# Reading a binder's interface, mutation by mutation

The binder covers one broad face of the target, built mostly from β-strands. This surface mixes greasy and aromatic side chains with a generous scatter of positive charge and a few acidic spots. A binder here has to fill the hydrophobic parts and answer the charges around them.

The target is a viral structural protein from Alphalipothrixvirus SFV1, and the sequence shown may be one domain of it. The binder is a 94-residue minibinder. Every structure here is a computed model, and every verdict on binding comes from a predicted interface score, not an experiment.

Target sequence: MSLSNYTIYLLKKYLDVEVKGNAINIYNFKRLSVEDLNGYVVITAFFEWGLIRKHYEKLIFIISNQNVTLDIHGMTLRFKGSVNIYSYGDYVTFVIYVYE

Starting binder sequence: DLATYEEAREMARAMESSLRSLAERLRREGDPEIARVAERARASPYRLYNPDGSYIEVRYDAERDDWLALRPGDRAILERLRSRDGTFNLVVAQ

Computed backbone of the complex, before any changes:
Amino acid sequence: MSLSNYTIYLLKKYLDVEVKGNAINIYNFKRLSVEDLNGYVVITAFFEWGLIRKHYEKLIFIISNQNVTLDIHGMTLRFKGSVNIYSYGDYVTFVIYVYE
Amino acid sequence: DLATYEEAREMARAMESSLRSLAERLRREGDPEIARVAERARASPYRLYNPDGSYIEVRYDAERDDWLALRPGDRAILERLRSRDGTFNLVVAQ
């Protein structure tokens, strides 16, 4: 299963997002951090765009087993699933499966 | 990817603020264990890379809104990076 319509709405509201099934391409990618904190995987992604006035946005994932906590612009979402990440310079792809 | 000293500091400030806010929301929502993980991520060290590939280990100090060197020998290097307006430094994920 893919992310909920509300989650996709939030991503598209704050970020430059292209959704292709379970793959979510997010443009203007600046930095990715992946950290293992005692069985928790913390993923932070930073996005930056603009020429004169810079615009910034962040995504935070906290993952324990299959329990995913996702923060988008201060909105916290939770689901059971998997997150795989691929970076390609100026964009990042999140491949996300939601389990029931 | 190259960033100026100022860009790296701004990124760390933004992420620190986001992680702090997330931890507070998680505590309010009854997820204190996940909140503690977010707080631990706030304390994670960074590596600031020079253009030549060497690096120093730092932590973002929110009270000073600046980097703090984690090793005694890195303090002087950090000061040089700070004083070099317009010099690009690579900021690497934690």
């Amino acid at each position: 299963m893919s992310l909920s319509n509300y989650t996709i709405y939030l991503l598209k509201k704050y970020l430059d997002v292209e959704v292709k099934g379970n793959a979510i391409n997010i443009y203007n990618f600046k930095r990715l951090s992946v950290e293992d904190l005692n069985g928790y995987v913390v993923i932070t992604a930073f996005f930056e765009w603009g020429l004169i006035r810079k615009h910034y946005e962040k995504l935070i994932f906290i993952i324990s087993n299959q329990n995913v906590t996702l923060d988008i612009h201060g909105m916290t979402l939770r689901f059971k699933g998997s997150v795989n990440i691929y970076s390609y310079g100026d964009y990042v792809t999140f491949v996300i499966y939601v389990y029931e | 990817d190259l960033a100026t000293y100022e860009e790296a500091r701004e990124m760390a400030r933004a992420m620190e603020s986001s992680l702090r806010s997330l931890a507070e929301r998680l505590r309010r929502e009854g997820d204190p264990e996940i909140a503690r993980v977010a707080e631990r991520a706030r304390a994670s060290p960074y590596r600031l890379y020079n253009p030549d590939g060497s690096y120093i280990e730092v932590r973002y100090d929110a009270e000073r809104d600046d980097w703090l060197a984690l090793r005694p020998g890195d303090r002087a290097i950090l000061e040089r990076l700070r004083s070099r307006d317009g010099t690009f430094n690579l900021v690497v994920a934690q």

In the starting model, the binder's first helix does much of the work. Its Met11, Met15, Leu19 and Leu22 lie against a target patch that includes Phe46 and Ile60. Around them, binder Ser18 hydrogen-bonds to target Lys58, Arg25 pairs with Asp71, and Glu29 and Asp31 both pair with Arg78. On the second helix, Ile34 and Val37 meet target Tyr40. This starting design is the first parent sequence, and a mutant replaces it only if it is predicted to bind better.

## p.Glu10Leu + p.Asp31Ala

Should p.Glu10Leu + p.Asp31Ala be avoided? Yes, predicted binding drops, and the parent sequence stays. In the parent, Glu10 on the first helix only grazes target Tyr56, while Asp31, in the loop after that helix, forms a salt bridge with Arg78. Neither Leu10 nor Ala31 keeps a steady target contact. The modelled pose also shifts: Met11 loses Arg31 and Phe46, and Leu22 loses Ile60. Ala31 has no charge to offer Arg78, which may contribute, but the two mutations cannot be separated.

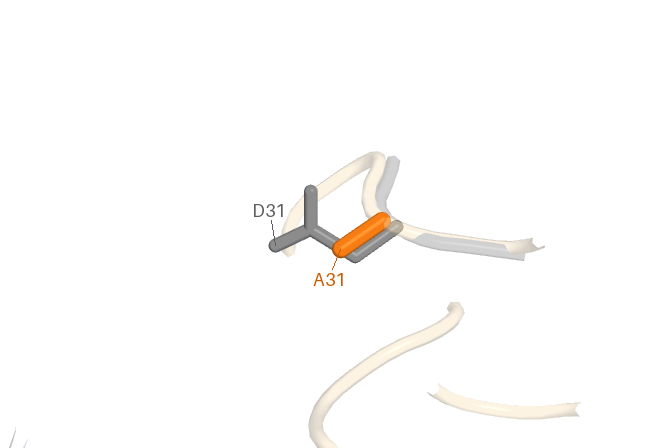
Close-up of p.Asp31Ala, with the old binder laid onto the new pose: the old side chain is gray and the new one orange, and no target residue, which would be blue, is close enough to be drawn. Here and below, any dashes link polar atoms that lie close in one sampled model; some don't hold up in repeat predictions, and the text doesn't count them.

## p.Ser18Trp

Would p.Ser18Trp be considered an affinity-maturing change? No, it is predicted to erode affinity, so the parent sequence is kept. Ser18 sits mid-helix, hydrogen-bonded to target Lys58. Trp18 gives up that bond but spreads over Phe46, Tyr56, Glu57 and Lys58, and binder Glu7 gains a salt bridge with Lys54. Against this, neighbouring Leu19 loses its packing on Ile60. On contacts alone the mutant looks richer, so they do not readily explain the drop.

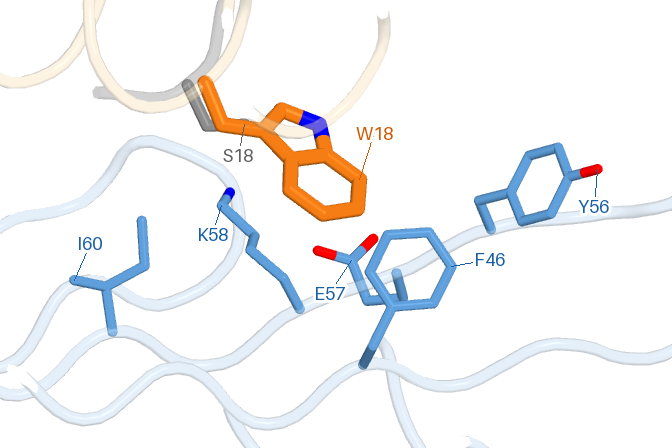
Close-up of p.Ser18Trp with target residues Phe46, Tyr56, Glu57, Lys58 and Ile60.

## p.Val92Ile

Rate p.Val92Ile: helps, hurts, or neutral? Neutral, by prediction, and the parent sequence stays. Val92 lies on the binder's last strand and only brushes target Arg31. Ile92 makes no steady contact at all. The two side chains are both aliphatic and close in size, and with so little contact to lose, a flat result is unsurprising.

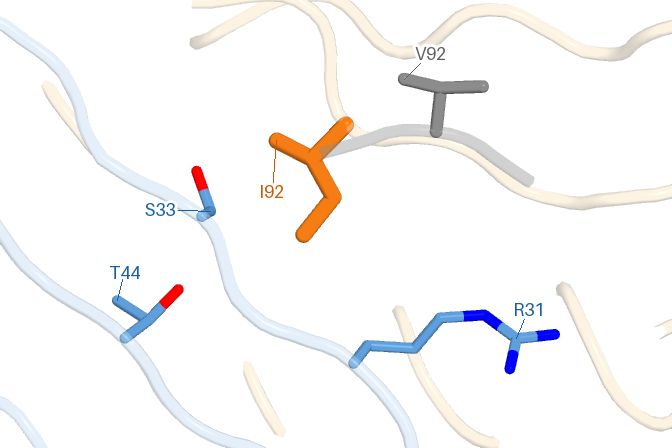
Close-up of p.Val92Ile with target residues Arg31, Ser33 and Thr44.

## p.Leu26Gln

Does p.Leu26Gln compromise binding relative to the parent sequence? No, the mutant is predicted to match it, though it does not replace it. Leu26, late in the first helix, lightly touches target Thr69, Thr76 and Arg78. Gln26 is polar and hydrogen-bonds to Arg78, but the salt bridges from binder Glu29 and Asp31 to that same arginine disappear from the model. The new bond may roughly offset what is lost.

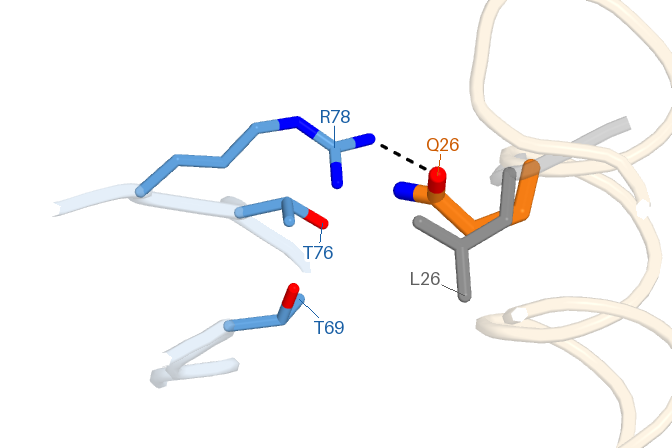
Close-up of p.Leu26Gln with target residues Thr69, Thr76 and Arg78.

## p.Met15Ala + p.Ala93Asp

Explain what p.Met15Ala + p.Ala93Asp does to the binding of the binder. It is predicted to impair binding, and the parent sequence remains. Met15 points from the first helix onto target Thr44, Phe46 and Lys58, whereas Ala15 reaches only Phe46. Near the binder's end, Ala93 grazes Arg31, and Asp93 finds no steady contact. Glu10 does pick up packing on Tyr56. The short alanine probably fills the surface less well, although the paired mutation may share the blame.

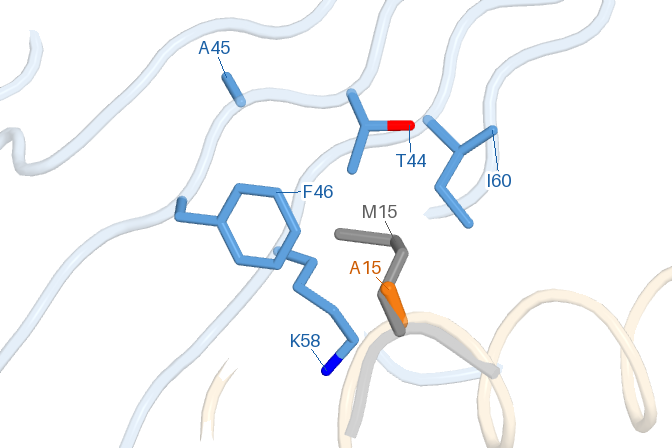
Close-up of p.Met15Ala with target residues Thr44, Ala45, Phe46, Lys58 and Ile60.

## p.Glu33Tyr

I'm sorry to bother you, but could you say whether p.Glu33Tyr is a favourable change for binding the target? No, it is predicted to be strongly unfavourable, and the parent sequence stands. Glu33, on the second helix, lightly touches target Tyr40. For the mutant, the model cannot place the binder reliably enough for its contacts to be read. The size of the loss is clear in the prediction, but its cause is not.

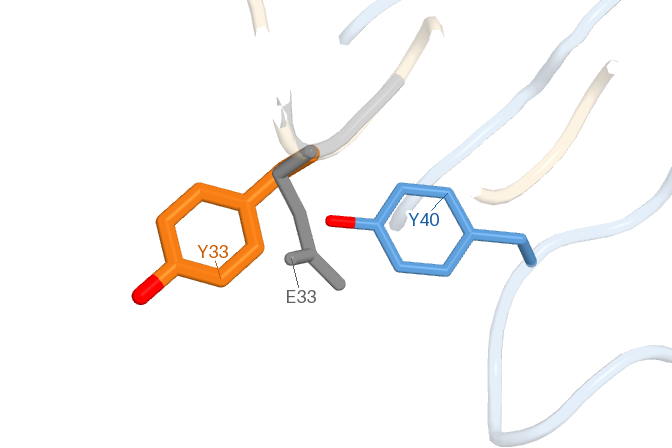
Close-up of p.Glu33Tyr with target residue Tyr40.

## p.Glu33Gln

Should p.Glu33Gln be avoided? Yes, predicted binding drops, and the parent sequence is retained. Gln33 is nearly the same size as Glu33 but carries no charge. It packs on target Tyr40 more firmly than the glutamate does, so the listed contacts do not explain the loss. The missing negative charge is a possible factor, though no charged partner for Glu33 appears in the model.

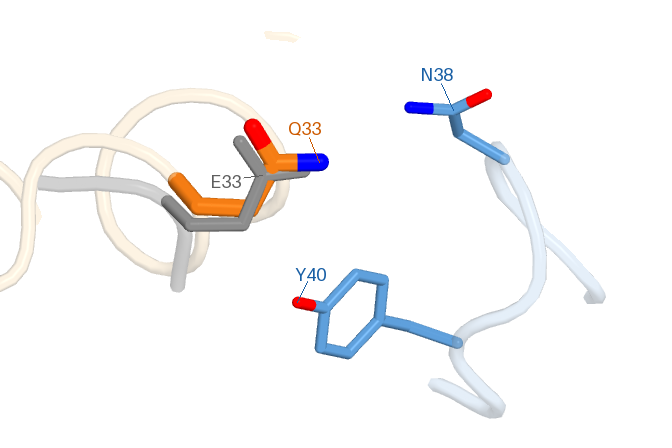
Close-up of p.Glu33Gln with target residues Asn38 and Tyr40.

## p.Glu79Gly

Would p.Glu79Gly be considered an affinity-maturing change? Yes, it is predicted to mature affinity, and the mutant becomes the new parent sequence. Residue 79 sits in a binder loop and has no steady target contact as either Glu or Gly, so any effect must be indirect. The modelled pose shifts: Glu7 gains salt bridges with target Lys30 and Arg31 and a hydrogen bond to Tyr56, while Arg25 loses its bond to Thr76 and Ser44 its bond to Glu35. The new charge pairs at Glu7 may outweigh those losses.

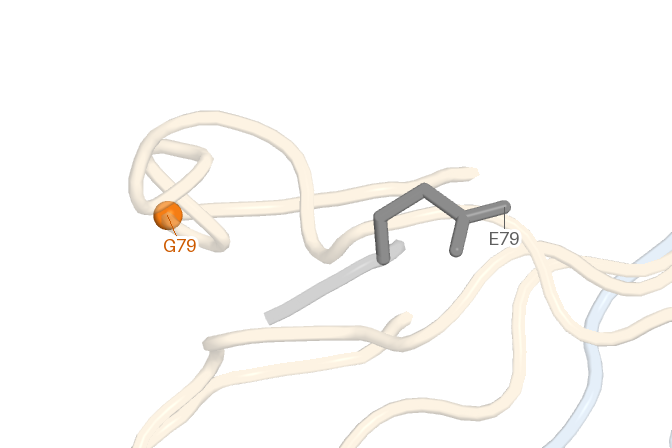
Close-up of p.Glu79Gly, with the old binder laid onto the new pose and no target residue close enough to be drawn.

## p.Ser44Ala + p.Arg47Gln

Rate p.Ser44Ala + p.Arg47Gln: helps, hurts, or neutral? Neutral, by prediction, so the parent sequence, now carrying Gly79, does not change. Ser44 only skims target Glu35 and Leu37, and Ala44 does the same. Arg47, on the binder's first strand, lightly touches Leu32, Ser33 and Val34, while Gln47 pairs backbone to backbone with Val34. Elsewhere, Glu7 and Met11 lose their contacts with Tyr56. The new backbone pairing may help balance that loss.

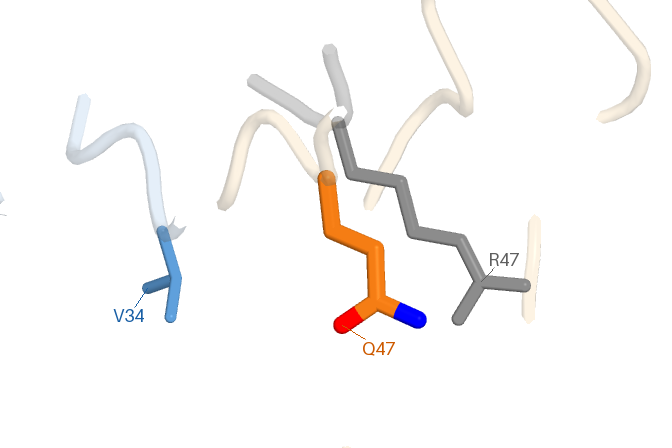
Close-up of p.Arg47Gln with target residue Val34.

## p.Ser18Trp + p.Asp31Gln

Does p.Ser18Trp + p.Asp31Gln compromise binding relative to the parent sequence? No, it is predicted to match it, and the parent is kept. Trp18 trades the serine's hydrogen bond to Lys58 for packing on target Thr44, Phe46 and Lys58. Gln31 cannot form the salt bridge that Asp31 makes with Arg78, but it still packs against that arginine. Glu7 loses packing on Tyr56, and Ile34 loses Tyr40. The wide aromatic contact may make up for these losses, though the pair does not show what each mutation contributes.

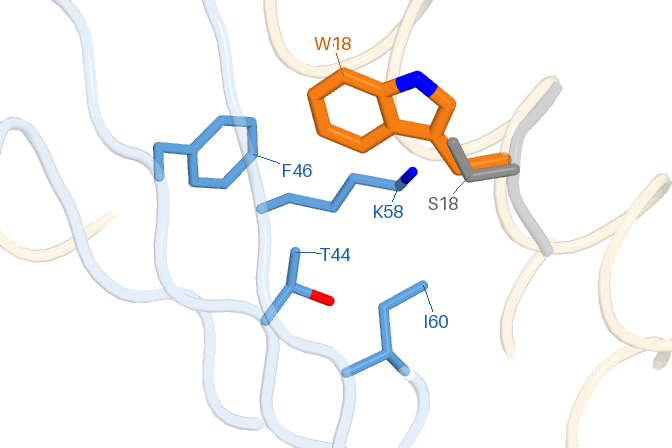
Close-up of p.Ser18Trp with target residues Thr44, Phe46, Lys58 and Ile60.

## p.Asp31Tyr + p.Arg40Val

Explain what p.Asp31Tyr + p.Arg40Val does to the binding of the binder. It leaves predicted binding about unchanged, and the parent sequence stays. Tyr31 swaps the salt bridge with target Arg78 for packing on it. On the second helix, Arg40 packs on Leu37 and hydrogen-bonds to its backbone, whereas Val40 barely reaches it. Leu22 and Arg25 both gain contact with Thr76, but Ile34 loses Tyr40, Val37 loses Ile62, and Pro51 loses its backbone bond to Ser87. Gains and losses seem to cancel.

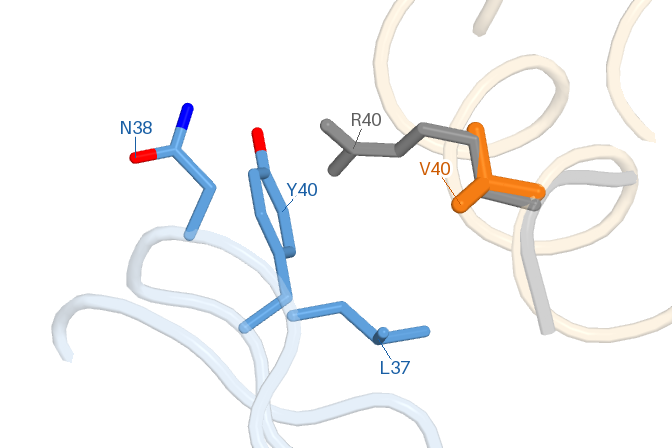
Close-up of p.Arg40Val with target residues Leu37, Asn38 and Tyr40.

## p.Leu22Arg + p.Ala93Met

I'm sorry to bother you, but could you say whether p.Leu22Arg + p.Ala93Met is a favourable change for binding the target? No, it is predicted to be highly unfavourable, and the parent sequence remains. Leu22 packs on target Ile60 and Asp71 from the first helix. Ala93 packs on Tyr88 and pairs backbone to backbone with Ser87. The mutant's pose is too uncertain to show what replaces these contacts. A charged arginine is a poor substitute for leucine beside Ile60, which may matter, but Met93 could also contribute.

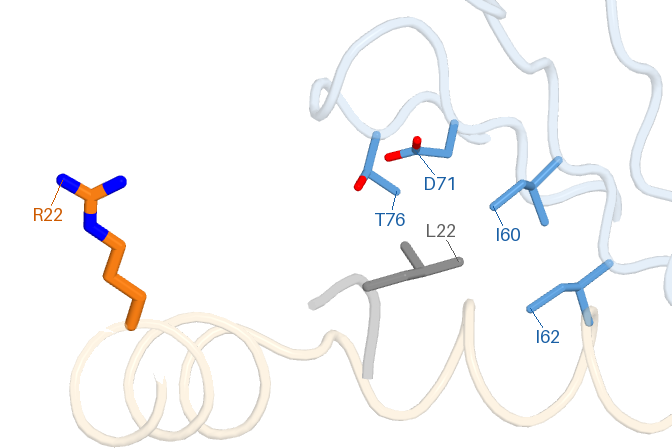
Close-up of p.Leu22Arg, with the mutant laid onto the earlier design's pose and target residues Ile60, Ile62, Asp71 and Thr76.

## p.Met15Phe + p.Leu90Ala

Should p.Met15Phe + p.Leu90Ala be avoided? Yes, predicted binding drops sharply, and the parent sequence is kept. Phe15 retains the methionine's packing on target Thr44 and Phe46 but loses Ser33. On the last strand, Leu90 packs on Leu32 and Ile85, while Ala90 only grazes Ile85. Leu48 gains Phe46, yet Glu7 and Met11 lose Tyr56. Cutting leucine down to alanine probably leaves a hydrophobic contact poorly filled, but the test does not isolate either mutation.

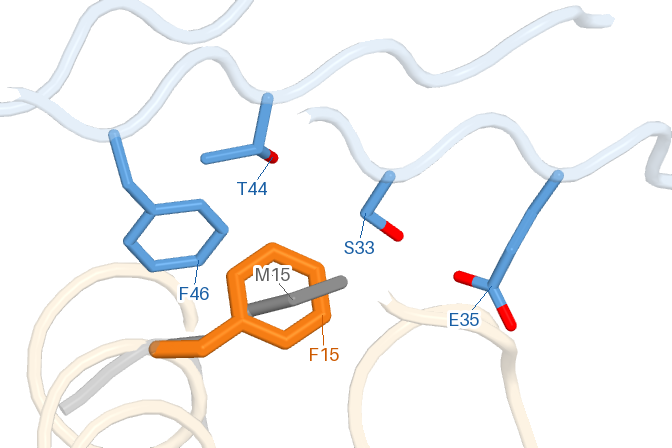
Close-up of p.Met15Phe with target residues Ser33, Glu35, Thr44 and Phe46.

## p.Pro51Gly

Would p.Pro51Gly be considered an affinity-maturing change? No, predicted affinity stays flat, and the parent sequence does not change. Pro51 sits in a loop, packs on target Phe29 and Gly89, and uses its backbone to hydrogen-bond to Ser87. Gly51 has no side chain to pack with, but it keeps the backbone bond. That suggests the proline's packing adds little here.

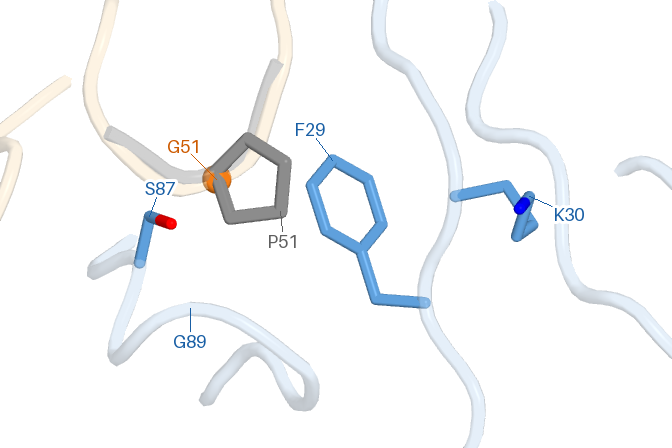
Close-up of p.Pro51Gly with target residues Phe29, Lys30, Ser87 and Gly89.

## p.Tyr49Ile + p.Pro51Arg

Rate p.Tyr49Ile + p.Pro51Arg: helps, hurts, or neutral? Neutral, by prediction, and the parent sequence stays. Ile49 preserves both the backbone pairing with target Leu32 and the packing on it. Arg51 still packs on Phe29 and Gly89 and adds a hydrogen bond to the backbone of Phe29, but it replaces the backbone bond to Ser87 and brings a positive charge near Lys30. Arg25 also gains a bond to Thr76. The added bonds may be offset by the like charges.

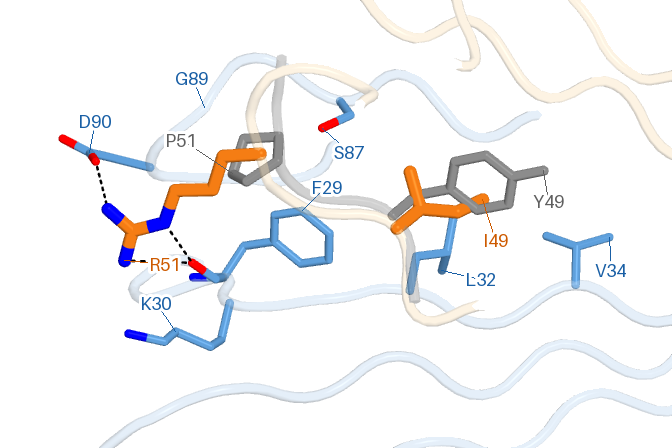
Close-up of p.Tyr49Ile and p.Pro51Arg with target residues including Phe29, Lys30, Leu32, Ser87 and Gly89.

## p.Leu19Ile + p.Leu48His

Does p.Leu19Ile + p.Leu48His compromise binding relative to the parent sequence? Yes, it is predicted to compromise it badly, so the parent is retained. Leu19 packs on target Ile60, while Ile19 turns to Val42 instead. Leu48, on the first strand, lightly touches Arg31, Leu32, Ser33 and Phe46. His48 packs on Arg31 and Ser33 and hydrogen-bonds to Ser33. Glu7 loses Tyr56 but gains packing on Arg31. These mixed changes do not account for so large a drop, nor do they show which mutation is responsible.

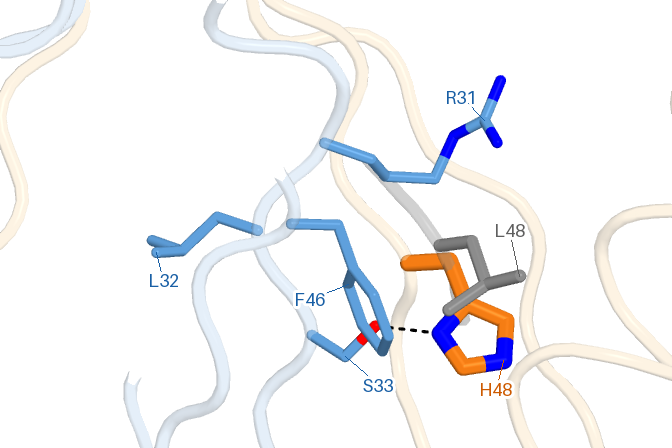
Close-up of p.Leu48His with target residues Arg31, Leu32, Ser33 and Phe46.

## p.Arg25Leu + p.Asp85Tyr

Explain what p.Arg25Leu + p.Asp85Tyr does to the binding of the binder. It is predicted to impair binding severely, and the parent sequence stands. Arg25 forms a salt bridge with target Asp71 and hydrogen-bonds to the backbone of Gly74. Asp85, in a loop, lightly touches Asn65 and Gln66. The mutant has no reliable modelled pose to compare. Leucine cannot pair with Asp71, which is a likely part of the loss, though Tyr85 may add to it.

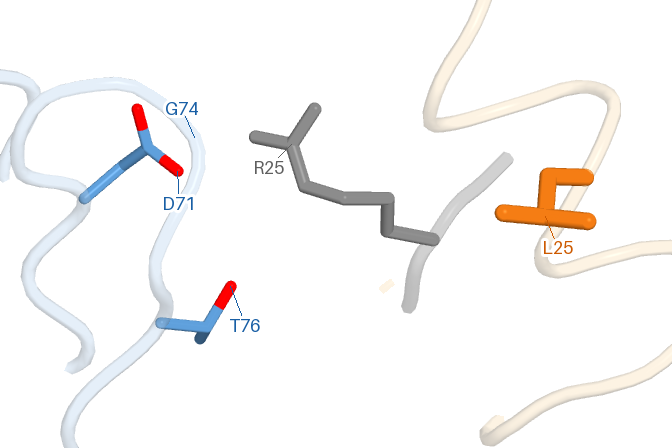
Close-up of p.Arg25Leu, with the mutant laid onto the earlier design's pose and target residues Asp71, Gly74 and Thr76.

## p.Met15Leu + p.Tyr46Lys

I'm sorry to bother you, but could you say whether p.Met15Leu + p.Tyr46Lys is a favourable change for binding the target? Yes, it is predicted to be favourable, and the mutant becomes the new parent sequence. Leu15 keeps the methionine's packing on target Thr44 and Phe46, trading Ser33 for Ile60. On the first strand, Tyr46 packs on Glu35, and Lys46 does so too while adding a salt bridge. Ser44 gains a hydrogen bond to Glu35, and Pro51 loses its backbone bond to Ser87. The new charge pair is a plausible source of the gain, but Leu15 may share the credit.

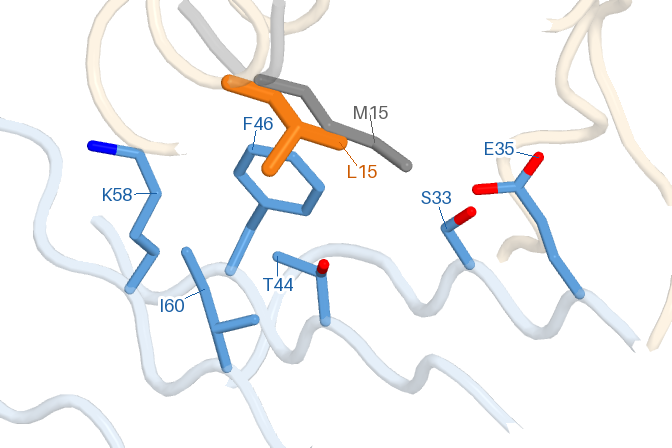
Close-up of p.Met15Leu with target residues including Ser33, Thr44, Phe46, Lys58 and Ile60.

## The final design

The best design overall carries p.Met15Leu, p.Tyr46Lys and p.Glu79Gly, and is predicted to bind better than the starting design.

Final binder sequence: DLATYEEAREMARALESSLRSLAERLRREGDPEIARVAERARASPKRLYNPDGSYIEVRYDAERDDWLALRPGDRAILGRLRSRDGTFNLVVAQ

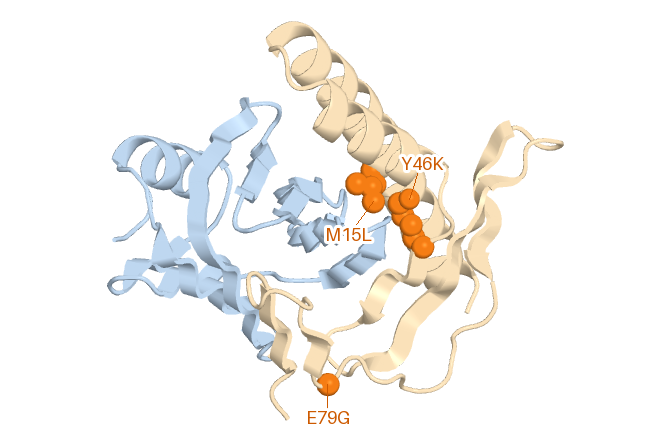
The whole final complex, with the target in pale blue, the binder in pale orange and the side chains that differ from the start shown as orange spheres.

## What this target wants from a binder

The predictions favor a first helix with a hydrophobic stripe. Met11, Leu15, Leu19 and Leu22 supply it, chiefly against target Phe46 and Ile60, with Leu22 resting on Asp71 in the final model. At position 15, a mid-sized aliphatic side chain looks best: the alanine and phenylalanine mutants both fare worse, though each carries a second mutation. Arginine at position 22 is best avoided, with the same caution. On the second helix, Ile34 and Val37 cover Tyr40 and Ile62.

Charge should complement the target. Acidic Glu7 suits Lys30, Arg31 and Lys54; Glu29 and Asp31 suit Arg78; Arg25 suits Asp71; and Lys46 suits Glu35. Position 31 has some latitude, since Gln and Tyr, which still pack on Arg78, hold level in paired tests, while Ala, which loses contact, appears in a weaker pair. Glu33 is best left alone: Tyr and Gln, each tested singly, are both predicted to hurt, for reasons the contacts do not reveal.

The last strand needs its backbone pairing with target residues 83 to 87, and Leu90 offers packing on Leu32 and Ile85 that seems worth keeping. Positions 26, 51 and 92 look tolerant of the changes tried. Finally, Gly79 shows that a residue without target contact can still matter, and Trp18 shows that more contact does not guarantee better predicted binding.